# Antibody design against a Rhizobium Lrp/AsnC ligand binding domain-containing protein

Target sequence: MTTCVFVQLQCKPGKAYDVADRVYEREIASEIYSTSGEFDLLIKLYIPDRQDIGHFINNNILGIDGISRSLTTMTFKAF

Starting Fv, numbered sequentially along each chain: VH: EVQLQQSGAELVRPGASVKLSCTASGFDITNSFLHWVKQRPEQGLEWIGRIAVHKGRTRYAPKFQDKATITADTSSNTAYLQLSSLTSEDTAVYYCTRYIKGYGYKFDYWGQGTTLTVSS VL: DIQMTQTTSSLSASLGDRVTISCRASQDIDYALNWYQQKPDGTVKLLIYYTDSLYSGVPSRFSGSGSGTDYSLTISNLEQEDIATYFCQQSYSTPRTFGGGTKLEIK

The predicted pose of the binder on its target:
């Protein structure tokens, strides 16, 4: 079983597409979008229920250079 | 239906080069990671490398860095593995396989394999 | 790189038996472990992903378990069609790496 998780990233000026490319190459994201507003990227992940979500995000996303801020949203039910 | 169709068996001489192909049907390779795997007779599977087709970016296992070149042609929906300076150690079956990024993190579809024989 | 080890290179068992194939990772892979079946004709198919999730169309007599560095594949009620070589593969990090395989033979 997996949990659907969304991660929004705010990136340093001019870094959003570089960060998106590095997330893409990590082979972990089902979807990556550039967005308007406070955040620059929206990432959709499916994380197995047994994996530590915090460690997964830290190990695969938050070490990427060019990230200023992140917001992780866990989901409960899809409609 | 999803399929990966690989090119036919090759018999080549030492020192030559060969280019193997893997054509996808039932999906577009553009947003895929295509991987190549080597299996010598009665041995395990060795990961050679992969291409992130969207950007054409490759990654290789260290032992294949100077042996293998992976490319893709999105117009023909085909990935390629080129092997150079062939020796008897390159005699093997070569598989292409699709890696699902995001959900699943798995090799869900495999080509039938291509047998390469390097012999004088 | 993460090394995957299958210390048993071959097993012999009887029809109807329960067999277990082991796989060890050189570091914690946090359940990111897949199992593949290679038939004698060379055909390779995915059996199990994320330690214990059955891939579509795989018989329920196949099951997976494990955590950390130690994982296993169990085949209950062994059938003739289960003659194959079984490979584990870690999906925790790039490069994706495979175990050396365990060949299963029926007595």
């Amino acid at each position: 079983m997996t949990t659907c998780v969304f991660v929004q990233l705010q990136c340093k000026p001019g870094k959003a597409y570089d960060v998106a490319d590095r997330v893409y190459e990590r082979e972990i994201a089902s979807e990556i979008y550039s967005t308007s507003g406070e955040f620059d990227l929206l990432i959709k992940l499916y994380i197995p229920d047994r994996q530590d979500i915090g460690h997964f995000i830290n190990n695969n996303i938050l070490g990427i250079d060019g990230i200023s801020r992140s917001l992780t949203t866990m989901t409960f039910k899809a409609f | 239906e999803v399929q990966l169709q690989q090119s036919g068996a090759e018999l080549v001489r030492p020192g030559a080069s060969v280019k193997l192909s893997c054509t996808a049907s039932g999906f577009d390779i553009t947003n895929s990671f295509l991987h190549w795997v080597k299996q010598r007779p009665e041995q395990g599977l060795e990961w050679i490398g992969r291409i992130a087709v969207h950007k054409g970016r490759t990654r290789y296992a260290p032992k294949f860095q100077d042996k293998a070149t992976i490319t893709a042609d999105t117009s023909s929906n085909t990935a390629y593995l080129q092997l150079s300076s062939l020796t008897s150690e390159d005699t093997a079956v070569y598989y292409c396989t699709r890696y699902i990024k995001g959900y699943g993190y798995k090799f869900d579809y495999w080509g039938q394999g291509t047998t390469l024989t390097v012999s004088s | 790189d993460i090394q995957m080890t299958q210390t048993t290179s071959s097993l012999s068992a009887s029809l109807g038996d329960r067999v277990t194939i082991s796989c060890r990772a050189s570091q914690d892979i946090d359940y990111a472990l897949n199992w593949y079946q290679q038939k004698p004709d060379g055909t390779v198919k995915l059996l199990i992903y994320y330690t214990d999730s059955l891939y579509s169309g795989v018989p329920s007599r196949f099951s997976g378990s494990g955590s950390g560095t130690d994982y296993s594949l169990t085949i209950s009620n062994l059938e003739q069609e289960d003659i194959a070589t079984y490979f584990c593969q870690q999906s925790y990090s790039t490069p994706r790496t495979f175990g050396g395989g365990t060949k299963l033979e029926i007595k």

All structures and binding effects here are computed estimates that only experiments could confirm.

## Step 1: heavy-chain H54I + K101T + Y105L

In the starting heavy chain, H54 rests against target Y24, K101 against target Y24 and E27, and Y105 against target I28 and F56. With all three replaced, predicted affinity is about the same, so the starting design remains the incumbent.

Isoleucine and leucine keep their predecessors' partners, while threonine trades target Y24 for I28 and a hydrogen bond to the A29 backbone. Light-chain R96 exchanges its salt bridge with target E27 for a backbone bond. Gains and losses may cancel.

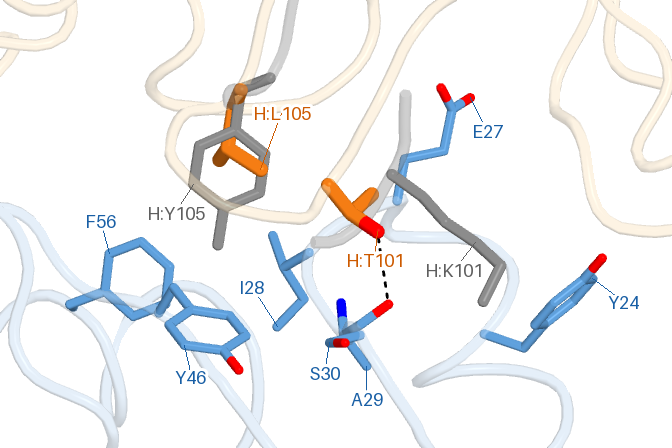
Heavy-chain K101T + Y105L near target E27, I28, A29 and F56, with old side chains gray, new ones orange and target residues blue. Here and below, any dashes link polar atoms that lie close in one sampled model; only those that persist from model to model count as bonds in the text.

## Step 2: heavy-chain Y103M + light-chain Y31F

Heavy-chain Y103 touches target Y46, and light-chain Y31 lies against target R50. The calculation shows no clear preference, and the incumbent stays.

Methionine only grazes target T2 and Y46, while phenylalanine preserves the contact with target R50. The light-chain tyrosine's hydroxyl therefore looks dispensable.

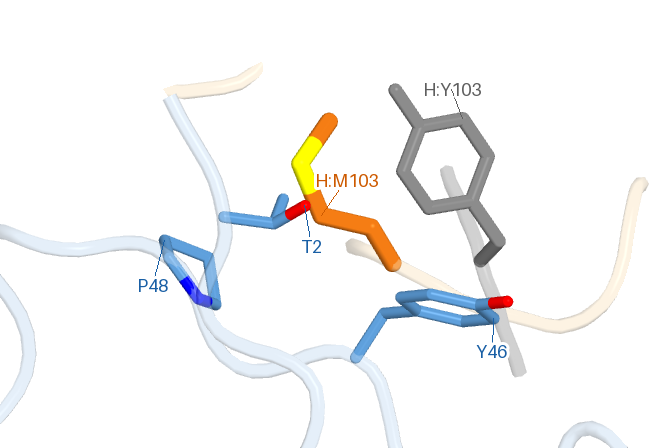
Heavy-chain Y103M with target T2, Y46 and P48.

## Step 3: heavy-chain K55R + light-chain D30E

Heavy-chain K55 forms a salt bridge with target D21, and light-chain D30 contacts target Q51. These charge-preserving edits leave predicted affinity essentially level, and neither is kept.

Arginine retains the bridge and adds target Y24. The longer glutamate reaches hydrogen bonds with target H55 and the target D52 backbone, but heavy-chain Y103 loses target Y46. Extra contacts do not necessarily improve a prediction.

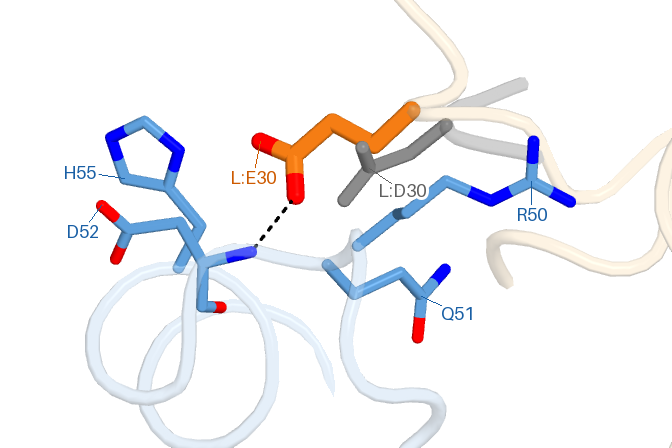
Light-chain D30E with target Q51, D52 and H55.

## Step 4: heavy-chain R57L + Y99L + light-chain D30E

Heavy-chain R57 pairs with target D21 and E25, heavy-chain Y99 leans on target E27, and light-chain D30 meets target Q51. Predicted affinity is higher, and this variant becomes the incumbent.

The leucines touch target D21 and E27 respectively, the glutamate repeats its step 3 bonds, and heavy-chain H35 gains a hydrogen bond to target E27. Since D30E brought no evident gain alongside K55R, the leucines may matter more, perhaps by letting neighbors settle around target E27. No edit is isolated, however.

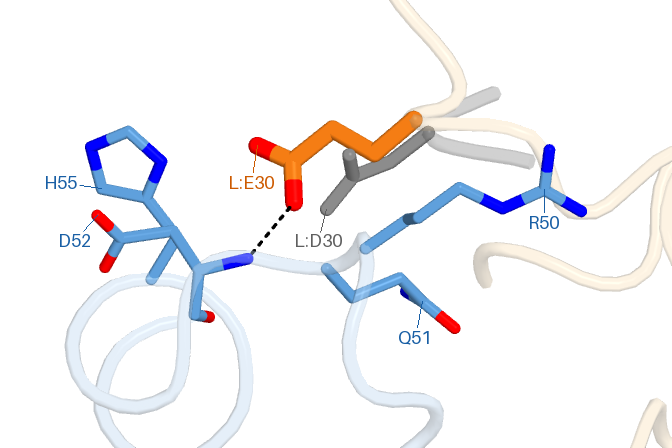
Light-chain D30E beside target R50, Q51, D52 and H55.

## Step 5: heavy-chain Y105W + light-chain S53E

Heavy-chain Y105 contacts target E27, I28 and F56, whereas light-chain S53 has no lasting partner. By the model, the edited antibody is more likely to bind, and both edits carry forward.

Tryptophan keeps those partners, extends to target P48 and shifts a hydrogen bond from the target's I28 backbone to that of E27. Its larger ring plausibly covers this nonpolar patch better. The glutamate makes no stable contact, though an electrostatic contribution remains possible.

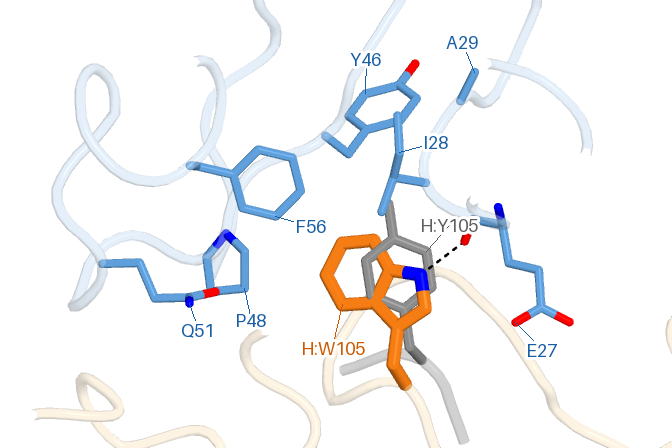
Heavy-chain Y105W among target E27, I28, P48 and F56.

## Step 6: heavy-chain A52W + Y103K

Heavy-chain A52 sits against target Y24, and heavy-chain Y103 now rests on target T2 and P48. The calculation strongly disfavors the pair, so the incumbent stands.

No reliable bound structure emerges, leaving no contacts to interpret. Tryptophan may crowd a space suited to alanine, or lysine may replace the aromatic ring poorly.

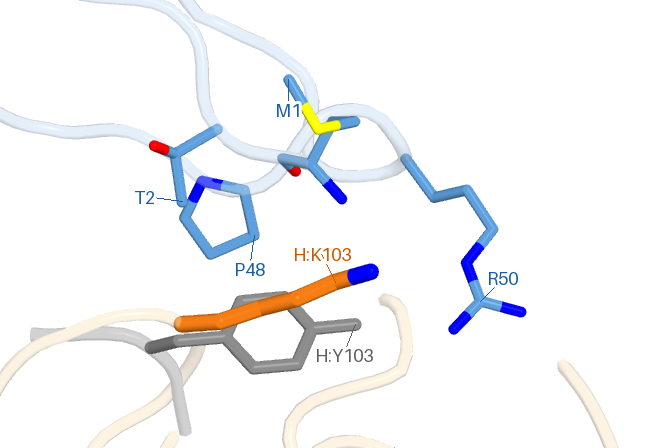
Heavy-chain Y103K with target M1, T2, P48 and R50.

## Step 7: heavy-chain A52R + Y103R + light-chain D52E

The same heavy-chain positions, facing target Y24, T2 and P48, change along with light-chain D52, the salt-bridge partner of target R50. Predicted affinity is far lower, and the edits are dropped.

Again the model cannot place the antibody with confidence. Bulk at heavy-chain 52 and positive charge at heavy-chain 103 recur from step 6, so either could be responsible.

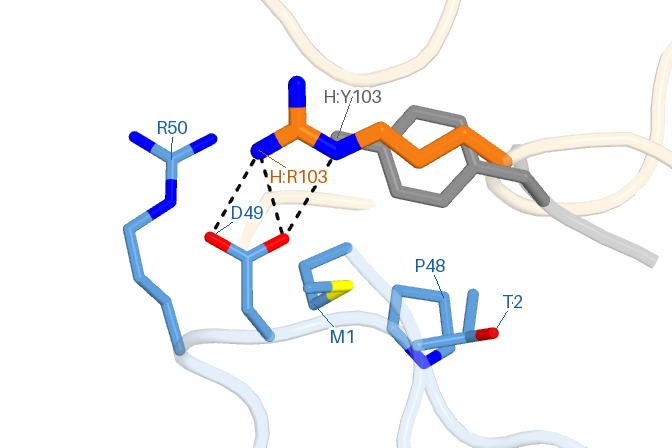
Heavy-chain Y103R with target T2, P48, D49 and R50.

## Step 8: heavy-chain R50G + L57F

Heavy-chain R50 bridges target E25 and E27 and bonds to the E25 backbone, while heavy-chain L57 touches target D21. This variant is less likely to bind, by the model, and is set aside.

Phenylalanine spreads across target D21, Y24 and E25, but glycine replaces none of the arginine's interactions. Heavy-chain F33 and K55 also lose contacts. Broader packing apparently cannot compensate for lost charge pairing on this acidic surface.

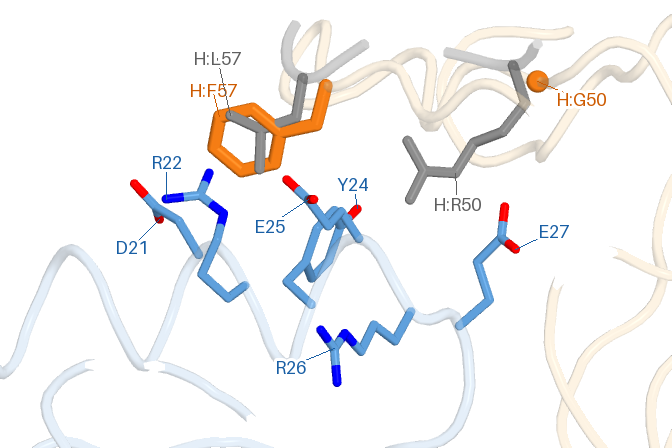
Heavy-chain R50G + L57F with target D21, Y24, E25 and E27.

## Step 9: heavy-chain H35K + light-chain Y92R

Heavy-chain H35 hydrogen-bonds to target E27, as light-chain Y92 does to target N59. Predicted affinity falls, leaving the incumbent in place.

Lysine makes a salt bridge with target E27, but arginine merely brushes target N59 and N60. Losing the tyrosine's fit may cost more than is gained from another cation at a glutamate that already has positive partners.

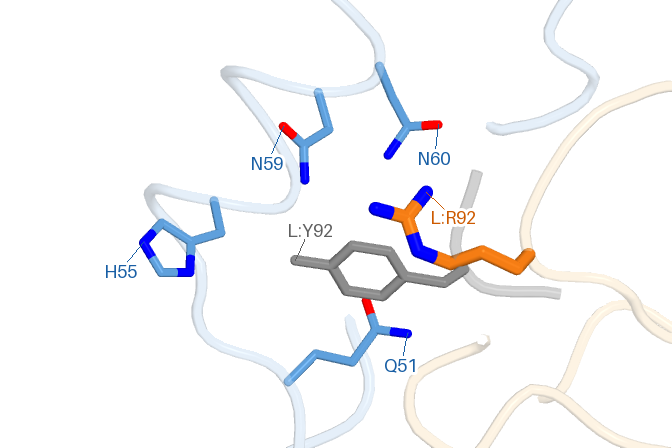
Light-chain Y92R near target H55, N59 and N60.

## Step 10: heavy-chain K101L + Y103S

Heavy-chain K101 lies along target E27 and now bonds to the target A29 backbone. Heavy-chain Y103 covers target T2 and P48. The edits are disfavored by the calculation and discarded.

Leucine retains target E27, but its side chain cannot donate the hydrogen bond. Serine hardly reaches the tyrosine's partners, and heavy-chain W105 loses target P48. Both polar and packing losses could contribute.

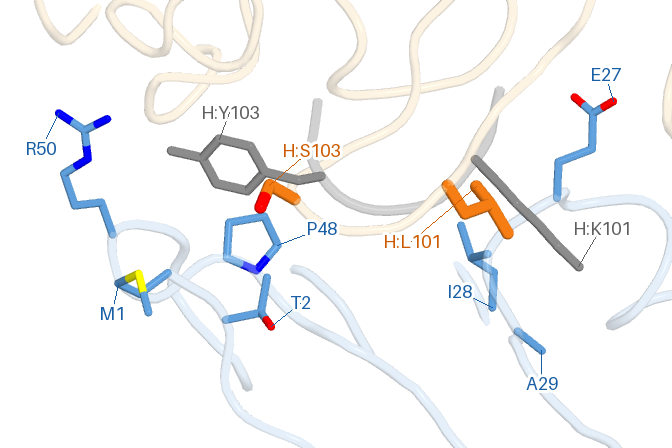
Heavy-chain K101L + Y103S with target T2, E27, A29 and P48.

## Step 11: heavy-chain F33Y + light-chain Y31A + Y92H

Heavy-chain F33 spans target Y24, E25 and E27, while light-chain Y31 and Y92 meet target R50 and N59 respectively. The model rates binding much less likely, and the incumbent holds.

The complex is too uncertain to assign contacts. An added hydroxyl might crowd heavy-chain 33, and the smaller light-chain residues might give up useful packing.

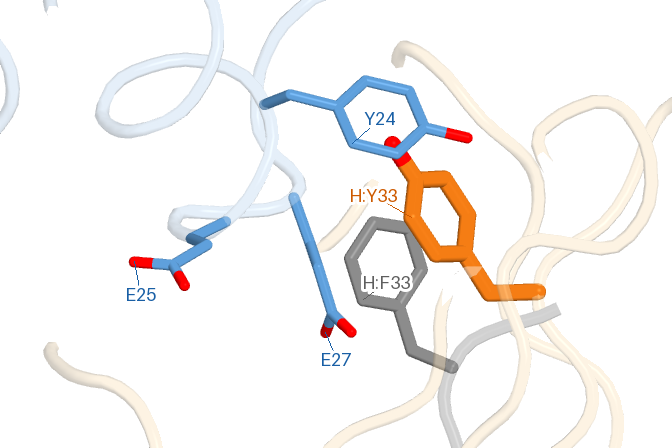
Heavy-chain F33Y with target Y24, E25 and E27.

## Step 12: heavy-chain T58I + light-chain Y50E

Heavy-chain T58 skims target E25, and light-chain Y50 lies against target P48, R50 and Q51. Predicted affinity rises, making this the incumbent.

Glutamate keeps target P48 and the backbone-mediated bond to target R50, and adds a hydrogen bond to target Q51. Its charge may suit the nearby target arginine. Isoleucine has no persistent contact, so any effect from it is probably indirect. Elsewhere, light-chain R96 gains a bond to the target R26 backbone, while heavy-chain R50 loses its bridge to target E27.

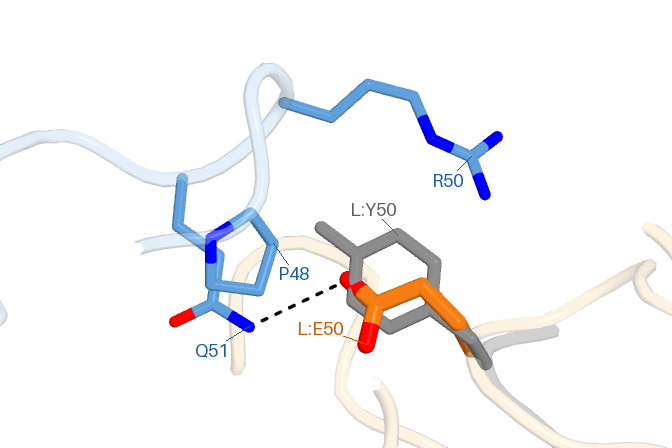
Light-chain Y50E with target P48, R50 and Q51.

## Step 13: heavy-chain A52L + K101L + light-chain E50Y

Heavy-chain A52 touches target Y24, heavy-chain K101 engages target E27 and A29, and light-chain E50 bonds to target Q51. The calculation disfavors the combination, and it is not retained.

The leucines still meet target Y24 and E27, but the hydrogen bonds to target A29 and Q51 disappear, which may explain the decline. Heavy-chain F33 also loses target Y24 and E25, possibly displaced by the larger residue at heavy-chain 52.

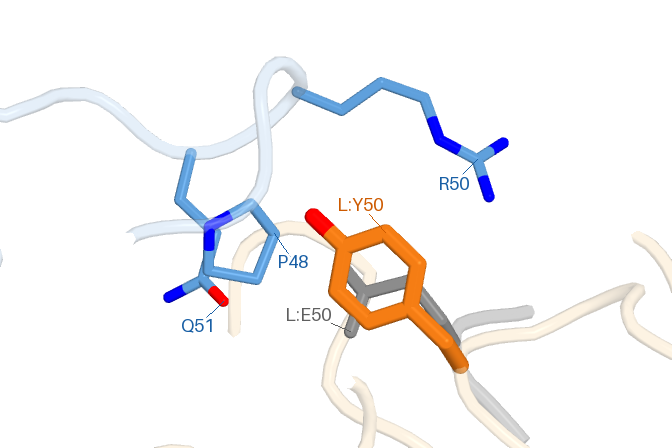
Light-chain E50Y with target P48, R50 and Q51.

## Step 14: heavy-chain V53S + G104R

Neither original residue contacts the target consistently. Predicted affinity is lower with the replacements, so the incumbent continues.

Serine remains unengaged and arginine reaches target P48, but heavy-chain K101 loses both target E27 and A29. Glycine may permit a loop shape that positions this lysine.

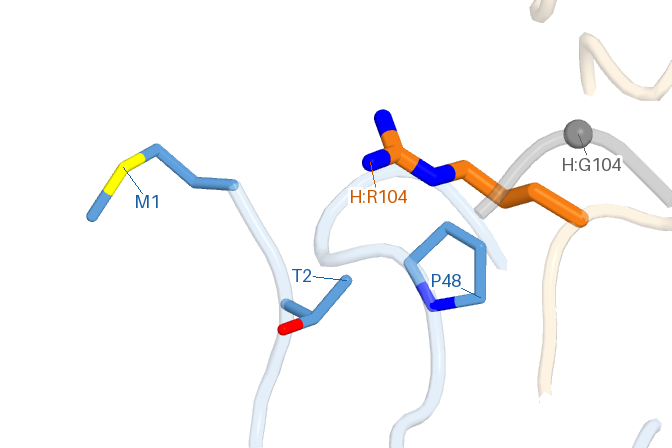
Heavy-chain G104R near target M1, T2 and P48.

## Step 15: heavy-chain K55R + K101L + G104R

In the heavy chain, K55 contacts target D21 and Y24, K101 holds target E27 and A29, and G104 has no regular partner. By the model, this variant is far less likely to bind, and it is dropped.

Heavy-chain R55 preserves the lysine's contacts, while heavy-chain R104 finds no stable partner. The bonds to target A29 and Q51 vanish, as does the bridge from light-chain R96 to target E27. Because K55R appeared tolerated in step 3, the other edits are the likelier causes.

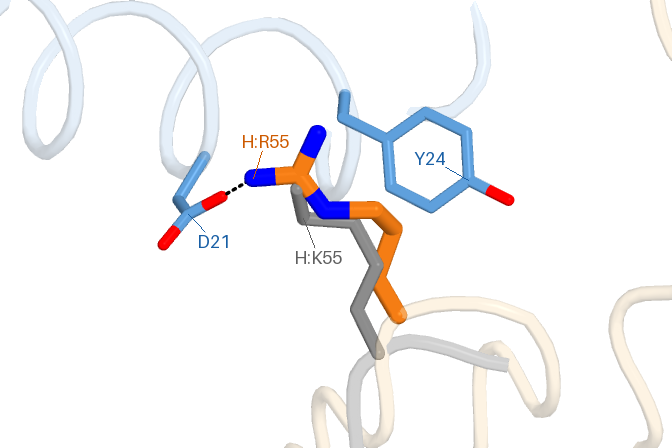
Heavy-chain K55R with target D21 and Y24.

## Step 16: heavy-chain K101L + W105Y

Heavy-chain K101 bonds to the target A29 backbone, and heavy-chain W105 covers target I28, P48 and F56. Predicted affinity declines, and the incumbent is kept.

Tyrosine bonds to the backbones of target I28 and Y46 but misses P48, and leucine again forfeits target A29. Reduced nonpolar coverage and the missing lysine bond may both matter.

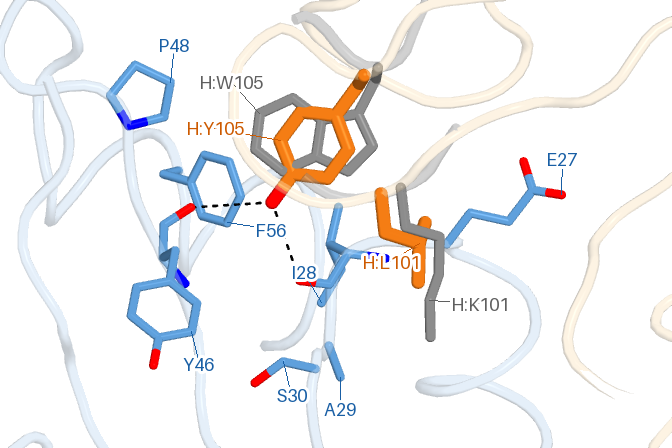
Heavy-chain K101L + W105Y with target I28, A29, Y46, P48 and F56.

## Heavy-chain R57L + T58I + Y99L + Y105W + light-chain D30E + Y50E + S53E

The best design combines steps 4, 5 and 12. Its predicted affinity is far higher than the starting design's, and its interface is modelled with moderate confidence.

Final sequence: VH: EVQLQQSGAELVRPGASVKLSCTASGFDITNSFLHWVKQRPEQGLEWIGRIAVHKGLIRYAPKFQDKATITADTSSNTAYLQLSSLTSEDTAVYYCTRLIKGYGWKFDYWGQGTTLTVSS VL: DIQMTQTTSSLSASLGDRVTISCRASQDIEYALNWYQQKPDGTVKLLIYETDELYSGVPSRFSGSGSGTDYSLTISNLEQEDIATYFCQQSYSTPRTFGGGTKLEIK

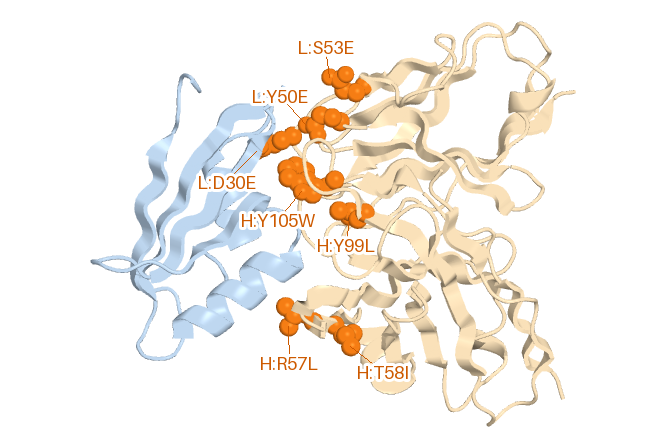
The whole final complex, with the target pale blue, the binder pale orange and side chains that differ from the start as orange spheres.

The predictions favor cations and hydrogen-bond donors around the target's acidic stretch: heavy-chain K55 at target D21, heavy-chain R50 and R59 at target E25, and heavy-chain H35 and light-chain R96 at target E27. Nonpolar packing from heavy-chain F33, A52, L57 and L99 accompanies them. Target I28, P48 and F56 appear to suit a broad ring such as heavy-chain W105, with a donor at heavy-chain 101 reaching the target A29 backbone.

On the light chain, the calculation favors acidic residues at 30, 50 and 52 facing target R50, Q51 and H55, an aromatic ring at light-chain 31, and tyrosine at light-chain 92 for target N59.

The predictions argue against stripping heavy-chain R50, replacing light-chain Y92, or giving the heavy chain bulk at 52, leucine at 101 or positive charge at 103 or 104. Every edit is tested in combination, so these preferences remain inferences.